Side-chain replacements in an antibody Fv against ribosomal protein bS16

Target, the bacterial small ribosomal subunit protein bS16: MSVKIRLARRGAKKKPFYRIVAADVESPRDGKFLESVGTYDPMVEPAAIILNEERIRYWMGEGATPTTTVKSILKKQGFSSNPA

Starting Fv: VH: EVQLVESGGGLVQPGGSLRLSCAASGFTVSISDMNWVRQAPGKGLEWVGEIKSKYKSSTTHYAESVKGRFTISRDDSKNSLYLQMNSLKTEDTAVYYCARFMPEFSDSGGGHLTGAPWGQGTTVTVSS VL: DIVMTQTPLSLSVTPGQPASISCKSSQSVVDFIDIIKLNWVLQKPGQSPQRLIYEASYRSSGVPDRFSGSGSGTDFTLKISRVEAEDVGVYYCMQDKDLTTFGQGTKLEIK

The predicted pose of the binder on its target:
Amino acid sequence: MSVKIRLARRGAKKKPFYRIVAADVESPRDGKFLESVGTYDPMVEPAAIILNEERIRYWMGEGATPTTTVKSILKKQGFSSNPA
Amino acid sequence: EVQLVESGGGLVQPGGSLRLSCAASGFTVSISDMNWVRQAPGKGLEWVGEIKSKYKSSTTHYAESVKGRFTISRDDSKNSLYLQMNSLKTEDTAVYYCARFMPEFSDSGGGHLTGAPWGQGTTVTVSS
Amino acid sequence: DIVMTQTPLSLSVTPGQPASISCKSSQSVVDFIDIIKLNWVLQKPGQSPQRLIYEASYRSSGVPDRFSGSGSGTDFTLKISRVEAEDVGVYYCMQDKDLTTFGQGTKLEIK
């Protein structure tokens, strides 16, 4: 199973408030969202970022890869996949 | 297409047992949080319990009214959810639904929205 | 347990008129990543329940835009801008932040 950690928007509305989600890349048509692991609100200054770091580490330990945008968010927040 | 089909309802005496099934198609139950909800005749919706996805350790939770009597389980090979009901009472008489309470998403690449369907229900009557 | 309290418990509305249903929770239904775990569910006569609104204000696919949801924290509202005959049924608010609980339901009827 190939899992990505990526952004997703709420429904069809255009407001740019995003979920950070673990999702199965092989069935994107089904919206095969596995877990919501954070939020990103670019409409406020500074942009609001909330991470569930424990769940992000879980998914990355299972082989999930973040998209380029999510990598940037994680780096900005000082996230480490192995905080030891 | 996402579908949920409940079965196994019927007439049972107080103190009896019954096992309900929920067959899912169009999605994988083991990666979803799944729920049982019931509705007594002429009454509102009442949550019965849940089983979390395998990625949340398949943890189960129950409403106080059924705790200790009902057990939720999942068979991944059959893509099915079950509700084992023991020590049934007349107040357990209801239509039982299985449901997935998943929010809808569109991904940044214009991906698809997935609905959160309910099954058609199966009727349990507990009567002497 | 988070208690969900709906008002009113019944509505009788002339077709074409607006309707409004209130739902109050005993605790916040916003989770720690700021997702509002509040849903509106409609059960039409003789049918299974169907979700109308998720996350307080987002319409599920296929739900007409005359339905709108609003609110935050503990106070939520479902509005129907113009009631139609097909809108008859029982409306429930439902939280899924901490386990799942439903409001008592609001029966909507046409006058």
């Amino acid at each position: 199973m190939s899992v990505k950690i990526r952004l997703a928007r709420r429904g069809a509305k255009k407001k740019p408030f995003y979920r950070i989600v673990a999702a199965d890349v092989e069935s994107p048509r089904d919206g095969k969202f596995l877990e919501s692991v954070g939020t990103y609100d670019p409409m406020v200054e500074p942009a609001a970022i909330i991470l569930n770091e424990e769940r992000i580490r879980y998914w990355m330990g299972e082989g999930a890869t973040p998209t380029t945008t999510v990598k940037s968010i994680l780096k900005k927040q000082g996230f480490s996949s192995n905080p030891a | 297409e996402v579908q949920l089909v409940e079965s196994g309802g019927g007439l049972v005496q107080p103190g009896g047992s019954l096992r309900l099934s929920c067959a899912a198609s169009g999605f994988t139950v083991s990666i979803s949080d799944m729920n049982w909800v019931r509705q007594a005749p002429g009454k509102g919706l009442e949550w019965v319990g849940e089983i979390k996805s395998k990625y949340k350790s398949s943890t189960t939770h129950y409403a106080e009214s059924v705790k200790g009597r009902f057990t939720i389980s999942r068979d991944d090979s059959k893509n099915s959810l079950y509700l084992q009901m023991n020590s049934l009472k007349t107040e357990d008489t209801a239509v039982y639904y299985c449901a997935r309470f998943m929010p809808e998403f569109s991904d940044s690449g214009g991906g698809h929205l997935t609905g959160a369907p309910w099954g058609q229900g199966t009727t349990v009557t507990v009567s002497s | 347990d988070i208690v969900m309290t709906q008002t009113p418990l019944s509505l009788s509305v002339t077709p074409g008129q607006p309707a409004s249903i209130s739902c109050k929770s005993s605790q916040s239904v916003v989770d720690f990543i700021d997702i509002i775990k509040l849903n509106w569910v409609l059960q039409k006569p003789g049918q299974s329940p169907q979700r109308l609104i998720y996350e307080a204000s987002y319409r599920s696919s296929g739900v007409p835009d005359r339905f709108s949801g609003s609110g935050s924290g503990t106070d939520f509202t479902l509005k129907i801008s113009r009631v139609e005959a097909e809108d008859v049924g029982v409306y429930y608010c439902m939280q899924d932040k901490d386990l799942t609980t439903f409001g008592q339901g609001t029966k909507l009827e046409i006058k």

The site on the target combines a basic patch (R6, R9, R10, R19), a stretch with acidic D30 and hydrophobic F33 and L34, a strand surface (S36 to T39, I50 to N52) and a helix bearing R55, Y58 and W59. Binder residues are marked VH or VL, and numbering is sequential along each chain.

Every structure and every verdict on binding here comes from computation, not experiment. Each trial makes one replacement in the reference, the best design so far, and is compared with it.

Problem 1. What follows from replacing S with M at VH position 106, in CDR-H3?

Solution. The variant ranks worse, so the start remains the reference. The serine pairs its backbone with that of target R9 and hydrogen-bonds to the backbone of target G11. With methionine, the model finds no dependable placement for the binder. A long side chain may not fit where the backbones run so close.

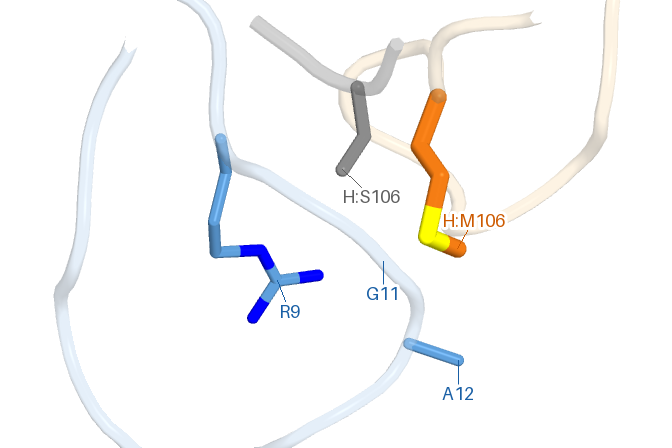
S (gray) to M (orange) at VH position 106, with target R9, G11 and A12 in blue. Only one of the repeated predictions is pictured each time, with dashes for its possible hydrogen bonds; the description keeps to bonds found in a majority of the models.

Problem 2. How does F to E at VL position 32, in CDR-L1, fare?

Solution. It ranks higher and becomes the reference. Phenylalanine rests against target N52, whereas glutamate hydrogen-bonds to it, plausibly a better match for a polar amide. Neighbouring VL I33 also gains contact with target V37 and N52. The improvement comes even though VH E104 and S106 lose their hydrogen bonds to target G11.

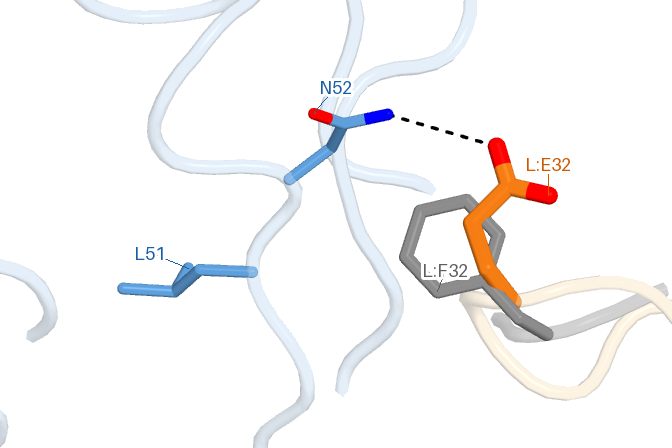
F to E at VL position 32, with target L51 and N52.

Problem 3. What does E to D at VL position 55, in CDR-L2, do?

Solution. By the model, this variant is far less likely to bind, and it is dropped. The glutamate lies against target R10 and forms salt bridges with both R10 and R19. Aspartate keeps the charge but yields no reliable pose. Being one methylene shorter, it probably cannot reach both arginines.

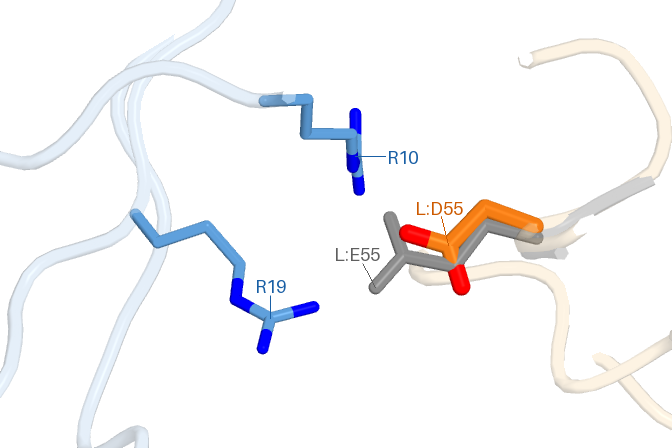
E to D at VL position 55, overlaid on the reference pose, with target R10 and R19.

Problem 4. Where does Y to L at VH position 55, in CDR-H2, rank?

Solution. It ranks far lower, and tyrosine stays. The tyrosine packs against target L34 and W59 and has a backbone hydrogen bond to target R55. The leucine variant cannot be placed with confidence. Leucine is hydrophobic too, so the reach and flat face of the ring may be what suit this patch.

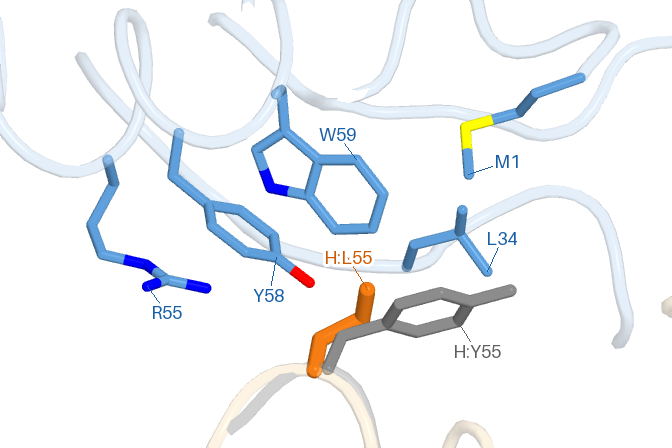
Y to L at VH position 55, overlaid on the reference pose, with target L34, R55 and W59.

Problem 5. What is the effect of E to W at VL position 55?

Solution. The variant is far inferior by the score and is set aside. Tryptophan cannot supply the glutamate's salt bridges to target R10 and R19, and no convincing complex emerges. An aromatic ring can stack on arginine, but that appears to be no substitute here.

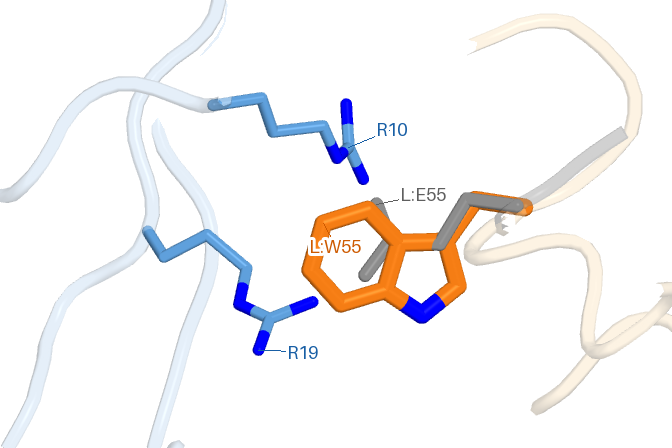
E to W at VL position 55, overlaid on the reference pose, with target R10 and R19.

Problem 6. How does D to G at VL position 34, in CDR-L1, compare?

Solution. It is superior by the score and is carried forward. Aspartate sits against target I50, while glycine only grazes it, and the binder shifts. Removing a charge from beside a hydrophobic side chain may help, as may glycine's backbone freedom; this trial cannot separate the two.

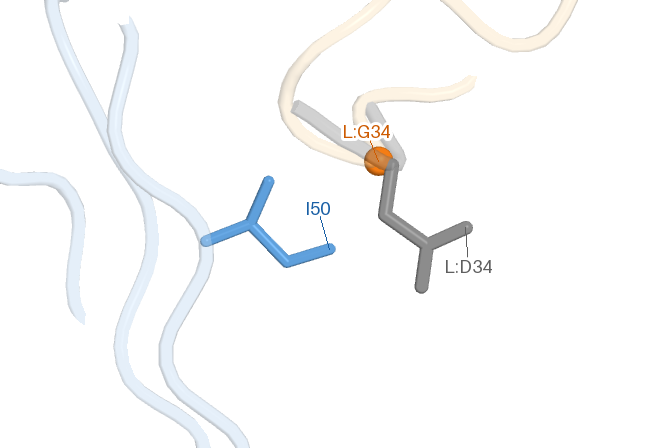
D to G at VL position 34, with target I50.

Problem 7. What comes of P to L at VH position 103, in CDR-H3?

Solution. The ranking hardly moves, and the reference keeps proline. Proline touches target F33, whereas leucine has no consistent partner, and VH F105 loses its contact with target A8. These contacts seem to contribute little in this design.

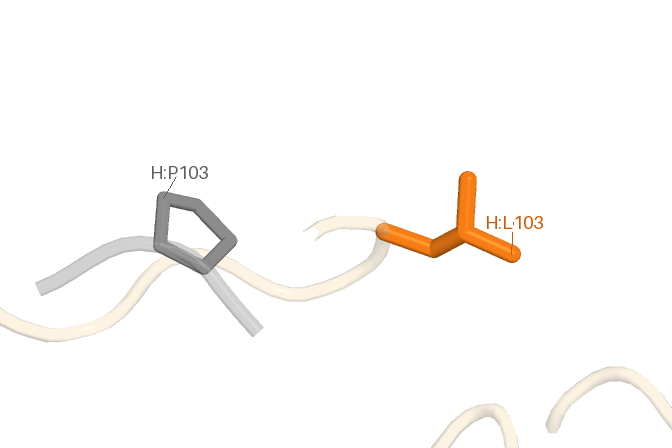
P to L at VH position 103, with the earlier binder overlaid on the variant's pose and no target residue near enough to draw.

Problem 8. What happens with F to Y at VH position 105, in CDR-H3?

Solution. The two rank about level, so the reference stands. Phenylalanine contacts target A8 and F33. Tyrosine keeps F33 but trades A8 for target R10 and R19. Adding a hydroxyl to the ring thus changes its neighbours with no evident net benefit.

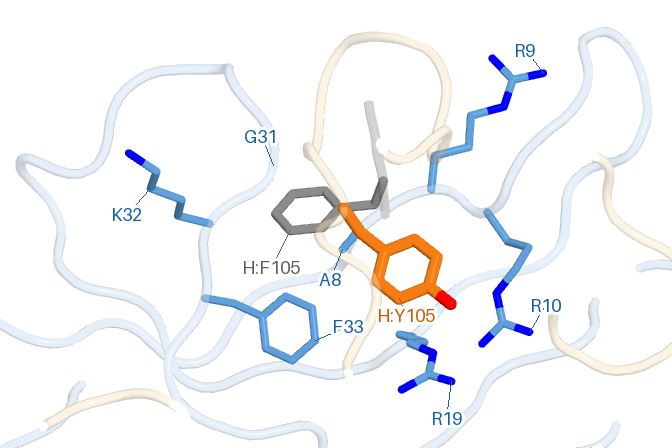
F to Y at VH position 105, with target A8, R10, R19 and F33.

Problem 9. What happens with F to L at VH position 105?

Solution. The model makes this variant more likely to bind, and it becomes the reference. Contacts move from target A8 and F33 to target R10, R19 and F33, and the pose adjusts. Tyrosine reaches the same residues without a gain, so the partners alone do not explain the result. Perhaps the smaller, branched leucine fits better between the F33 ring and the arginines' hydrocarbon stems.

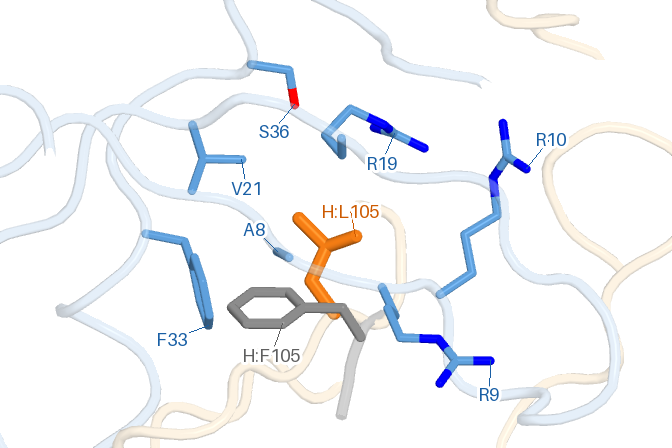
F to L at VH position 105, with target A8, R10, R19 and F33.

Problem 10. How does I to G at VH position 31, in CDR-H1, fare?

Solution. It ranks about the same and is not adopted. Isoleucine lies against target G31 and L34, while glycine just brushes L34. Since the whole side chain can go at little cost, this packing is probably peripheral.

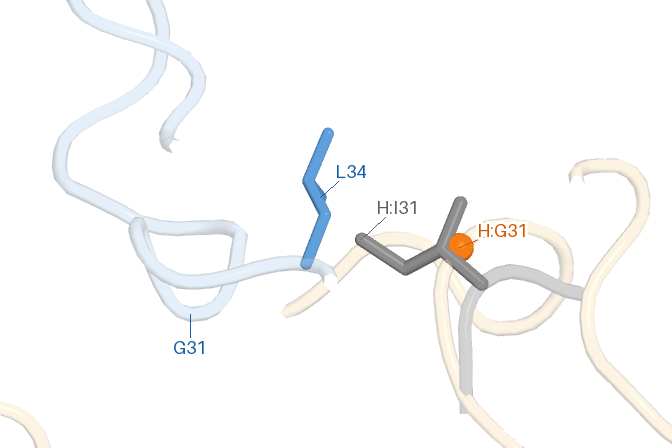
I to G at VH position 31, with target G31 and L34.

Problem 11. What does R to Q at VH position 100, in CDR-H3, do?

Solution. The score is essentially unchanged, and arginine is retained. Its salt bridge to target D30 disappears, and glutamine finds no lasting contact, while VL Y58 picks up target K13. Either the bridge is worth little or the new contact offsets its loss.

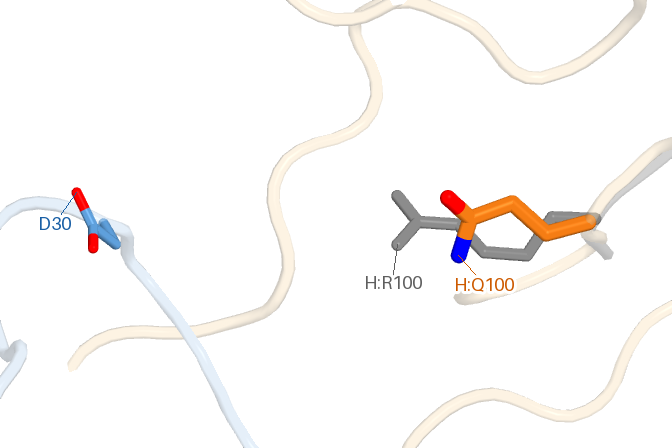
R to Q at VH position 100, with target D30.

Problem 12. Where does L to R at VH position 105 rank?

Solution. It ranks lower, so leucine stays. Arginine keeps target F33 but leaves target R10 and R19 for G31, and the binder moves. VH S106 loses its backbone pairing with target R9, and VL I35 loses target R19. Repulsion between the new positive charge and the target's arginines is a likely cause.

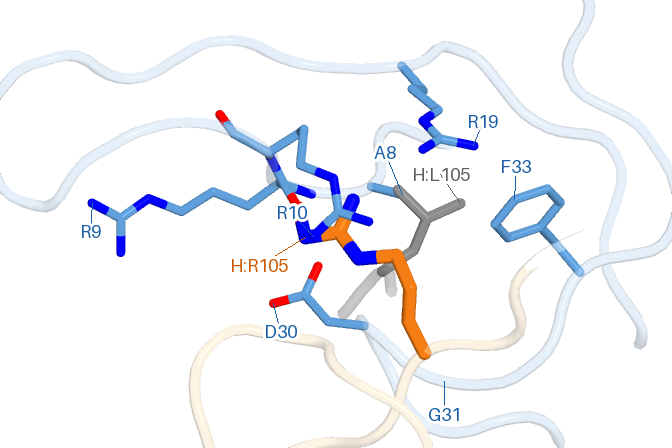
L to R at VH position 105, with target R9, R10, R19, G31 and F33.

Problem 13. With VL G34 and VH L105 now in place, how does E to W at VL position 55 compare?

Solution. Again it ranks far worse and is discarded. Glutamate still bridges target R10 and R19 in the reference, and the tryptophan variant still lacks a trustworthy pose. The intervening replacements apparently do not ease the dependence on these salt bridges.

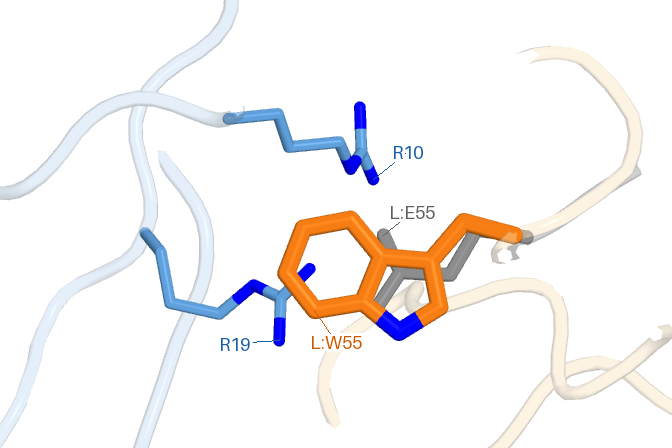
E to W at VL position 55, overlaid on the current reference pose, with target R10 and R19.

Problem 14. What is the effect of I to H at VL position 33, in CDR-L1?

Solution. Binding becomes far less likely, by the model, and isoleucine is kept. It nestles against target S36, V37, G38, T39, I50 and N52, with a backbone hydrogen bond to T39. With histidine, the binder's position is uncertain. A flat, polar ring probably fits this strand surface poorly.

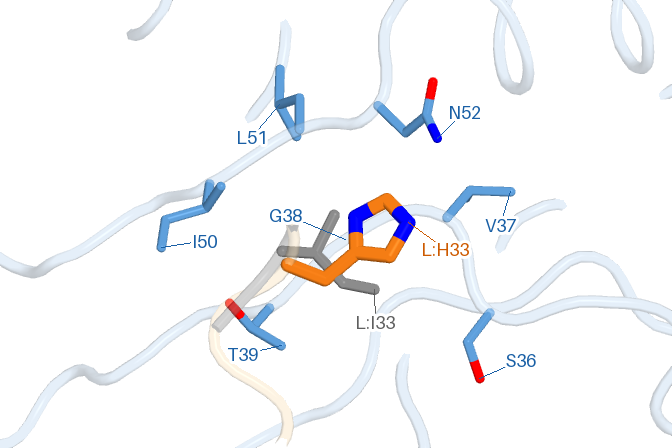
I to H at VL position 33, overlaid on the reference pose, with target S36 to T39 and I50 to N52.

Problem 15. What comes of Y to Q at VL position 54, in the framework?

Solution. The variant roughly ties with the reference, which is unchanged. Tyrosine hydrogen-bonds to the backbone of target G11, whereas glutamine merely skims target R10. Elsewhere, VH V2 gains contact with target D30. As in trial 2, a bond to G11 appears dispensable.

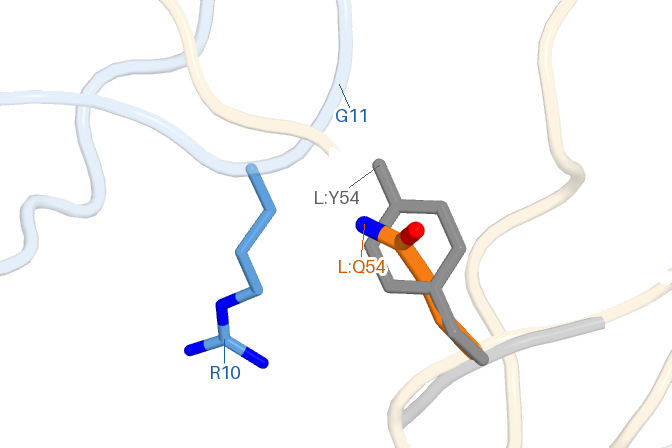
Y to Q at VL position 54, with target R10 and G11.

Problem 16. How does E to Y at VL position 55 fare?

Solution. It ranks far lower and is not kept. The salt bridges to target R10 and R19 lose their carboxylate, and the model settles on no firm arrangement. Tyrosine can hydrogen-bond, but a neutral hydroxyl on a bulky ring seems unable to stand in for glutamate.

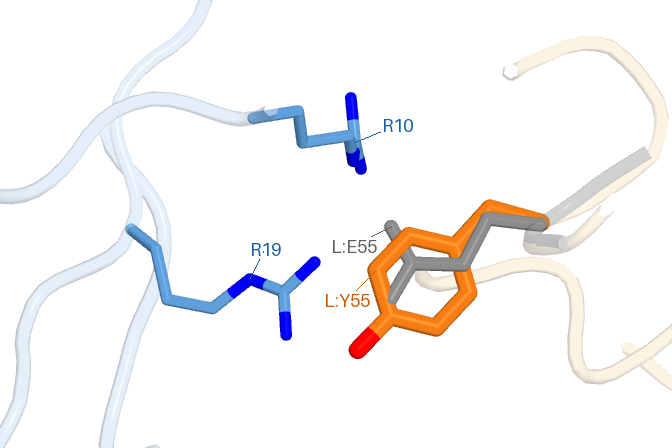
E to Y at VL position 55, overlaid on the reference pose, with target R10 and R19.

Problem 17. What follows from E to K at VL position 55?

Solution. By the score it is far inferior, and glutamate remains. Lysine brings a positive charge to the position that pairs with target R10 and R19, and no credible pose results. Repulsion may contribute, but acidic and neutral replacements also fall far behind, so the common cause is probably the loss of a well-placed carboxylate.

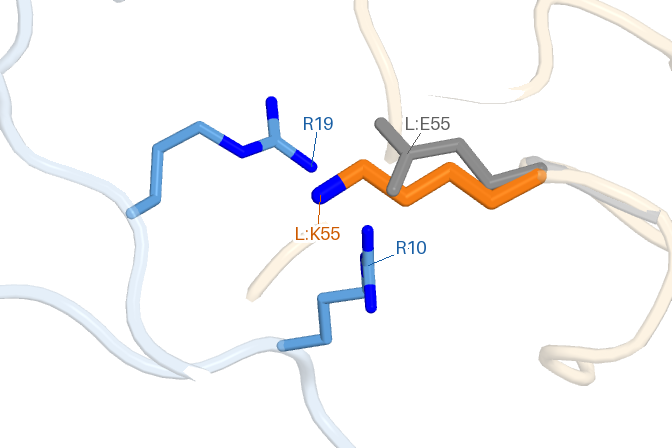
E to K at VL position 55, overlaid on the reference pose, with target R10 and R19.

Problem 18. What does I to M at VL position 33 do?

Solution. The variant ranks worse, and the reference holds. Methionine keeps contact with target S36, V37, G38 and I50, along with the backbone hydrogen bond to T39. It no longer packs against target T39 or N52, however, and VL E32 loses its bond to N52. Hydrophobicity seems to preserve much of the fit, while isoleucine's branched shape may supply the rest.

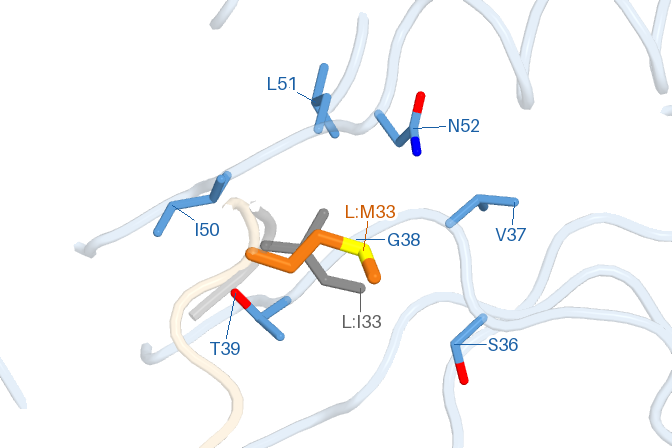
I to M at VL position 33, with target S36 to T39 and I50 to N52.

The best design overall is that of trial 9, which carries F to E at VL position 32, D to G at VL position 34 and F to L at VH position 105. It ranks far higher than the start, and its interface is predicted with moderate confidence.

Its sequence: VH: EVQLVESGGGLVQPGGSLRLSCAASGFTVSISDMNWVRQAPGKGLEWVGEIKSKYKSSTTHYAESVKGRFTISRDDSKNSLYLQMNSLKTEDTAVYYCARFMPELSDSGGGHLTGAPWGQGTTVTVSS VL: DIVMTQTPLSLSVTPGQPASISCKSSQSVVDEIGIIKLNWVLQKPGQSPQRLIYEASYRSSGVPDRFSGSGSGTDFTLKISRVEAEDVGVYYCMQDKDLTTFGQGTKLEIK

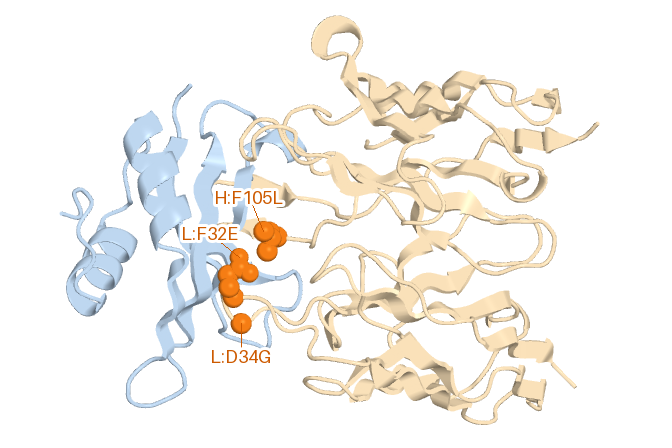
The whole final complex, with the target pale blue, the binder pale orange and the side chains that differ from the start as orange spheres.

Against this target, the predictions most strongly favor glutamate at VL 55, with the charge and length to reach target R10 and R19; isoleucine at VL 33, covering the target's strands around G38 and I50; and tyrosine at VH 55, against target L34 and W59. Around these, they favor leucine at VH 105 beside target F33, a small serine at VH 106 where the backbone pairs with target R9, glutamate at VL 32 as a hydrogen-bond partner for target N52, and glycine over aspartate at VL 34. VH 31, VH 100, VH 103 and VL 54 each tolerate the one replacement tried.

The predictions disfavor shortening, neutralizing or reversing the acid at VL 55, putting a polar ring or an unbranched chain at VL 33, trading the ring at VH 55 for leucine, adding bulk at VH 106, and bringing a positive charge to VH 105 beside the target's arginines.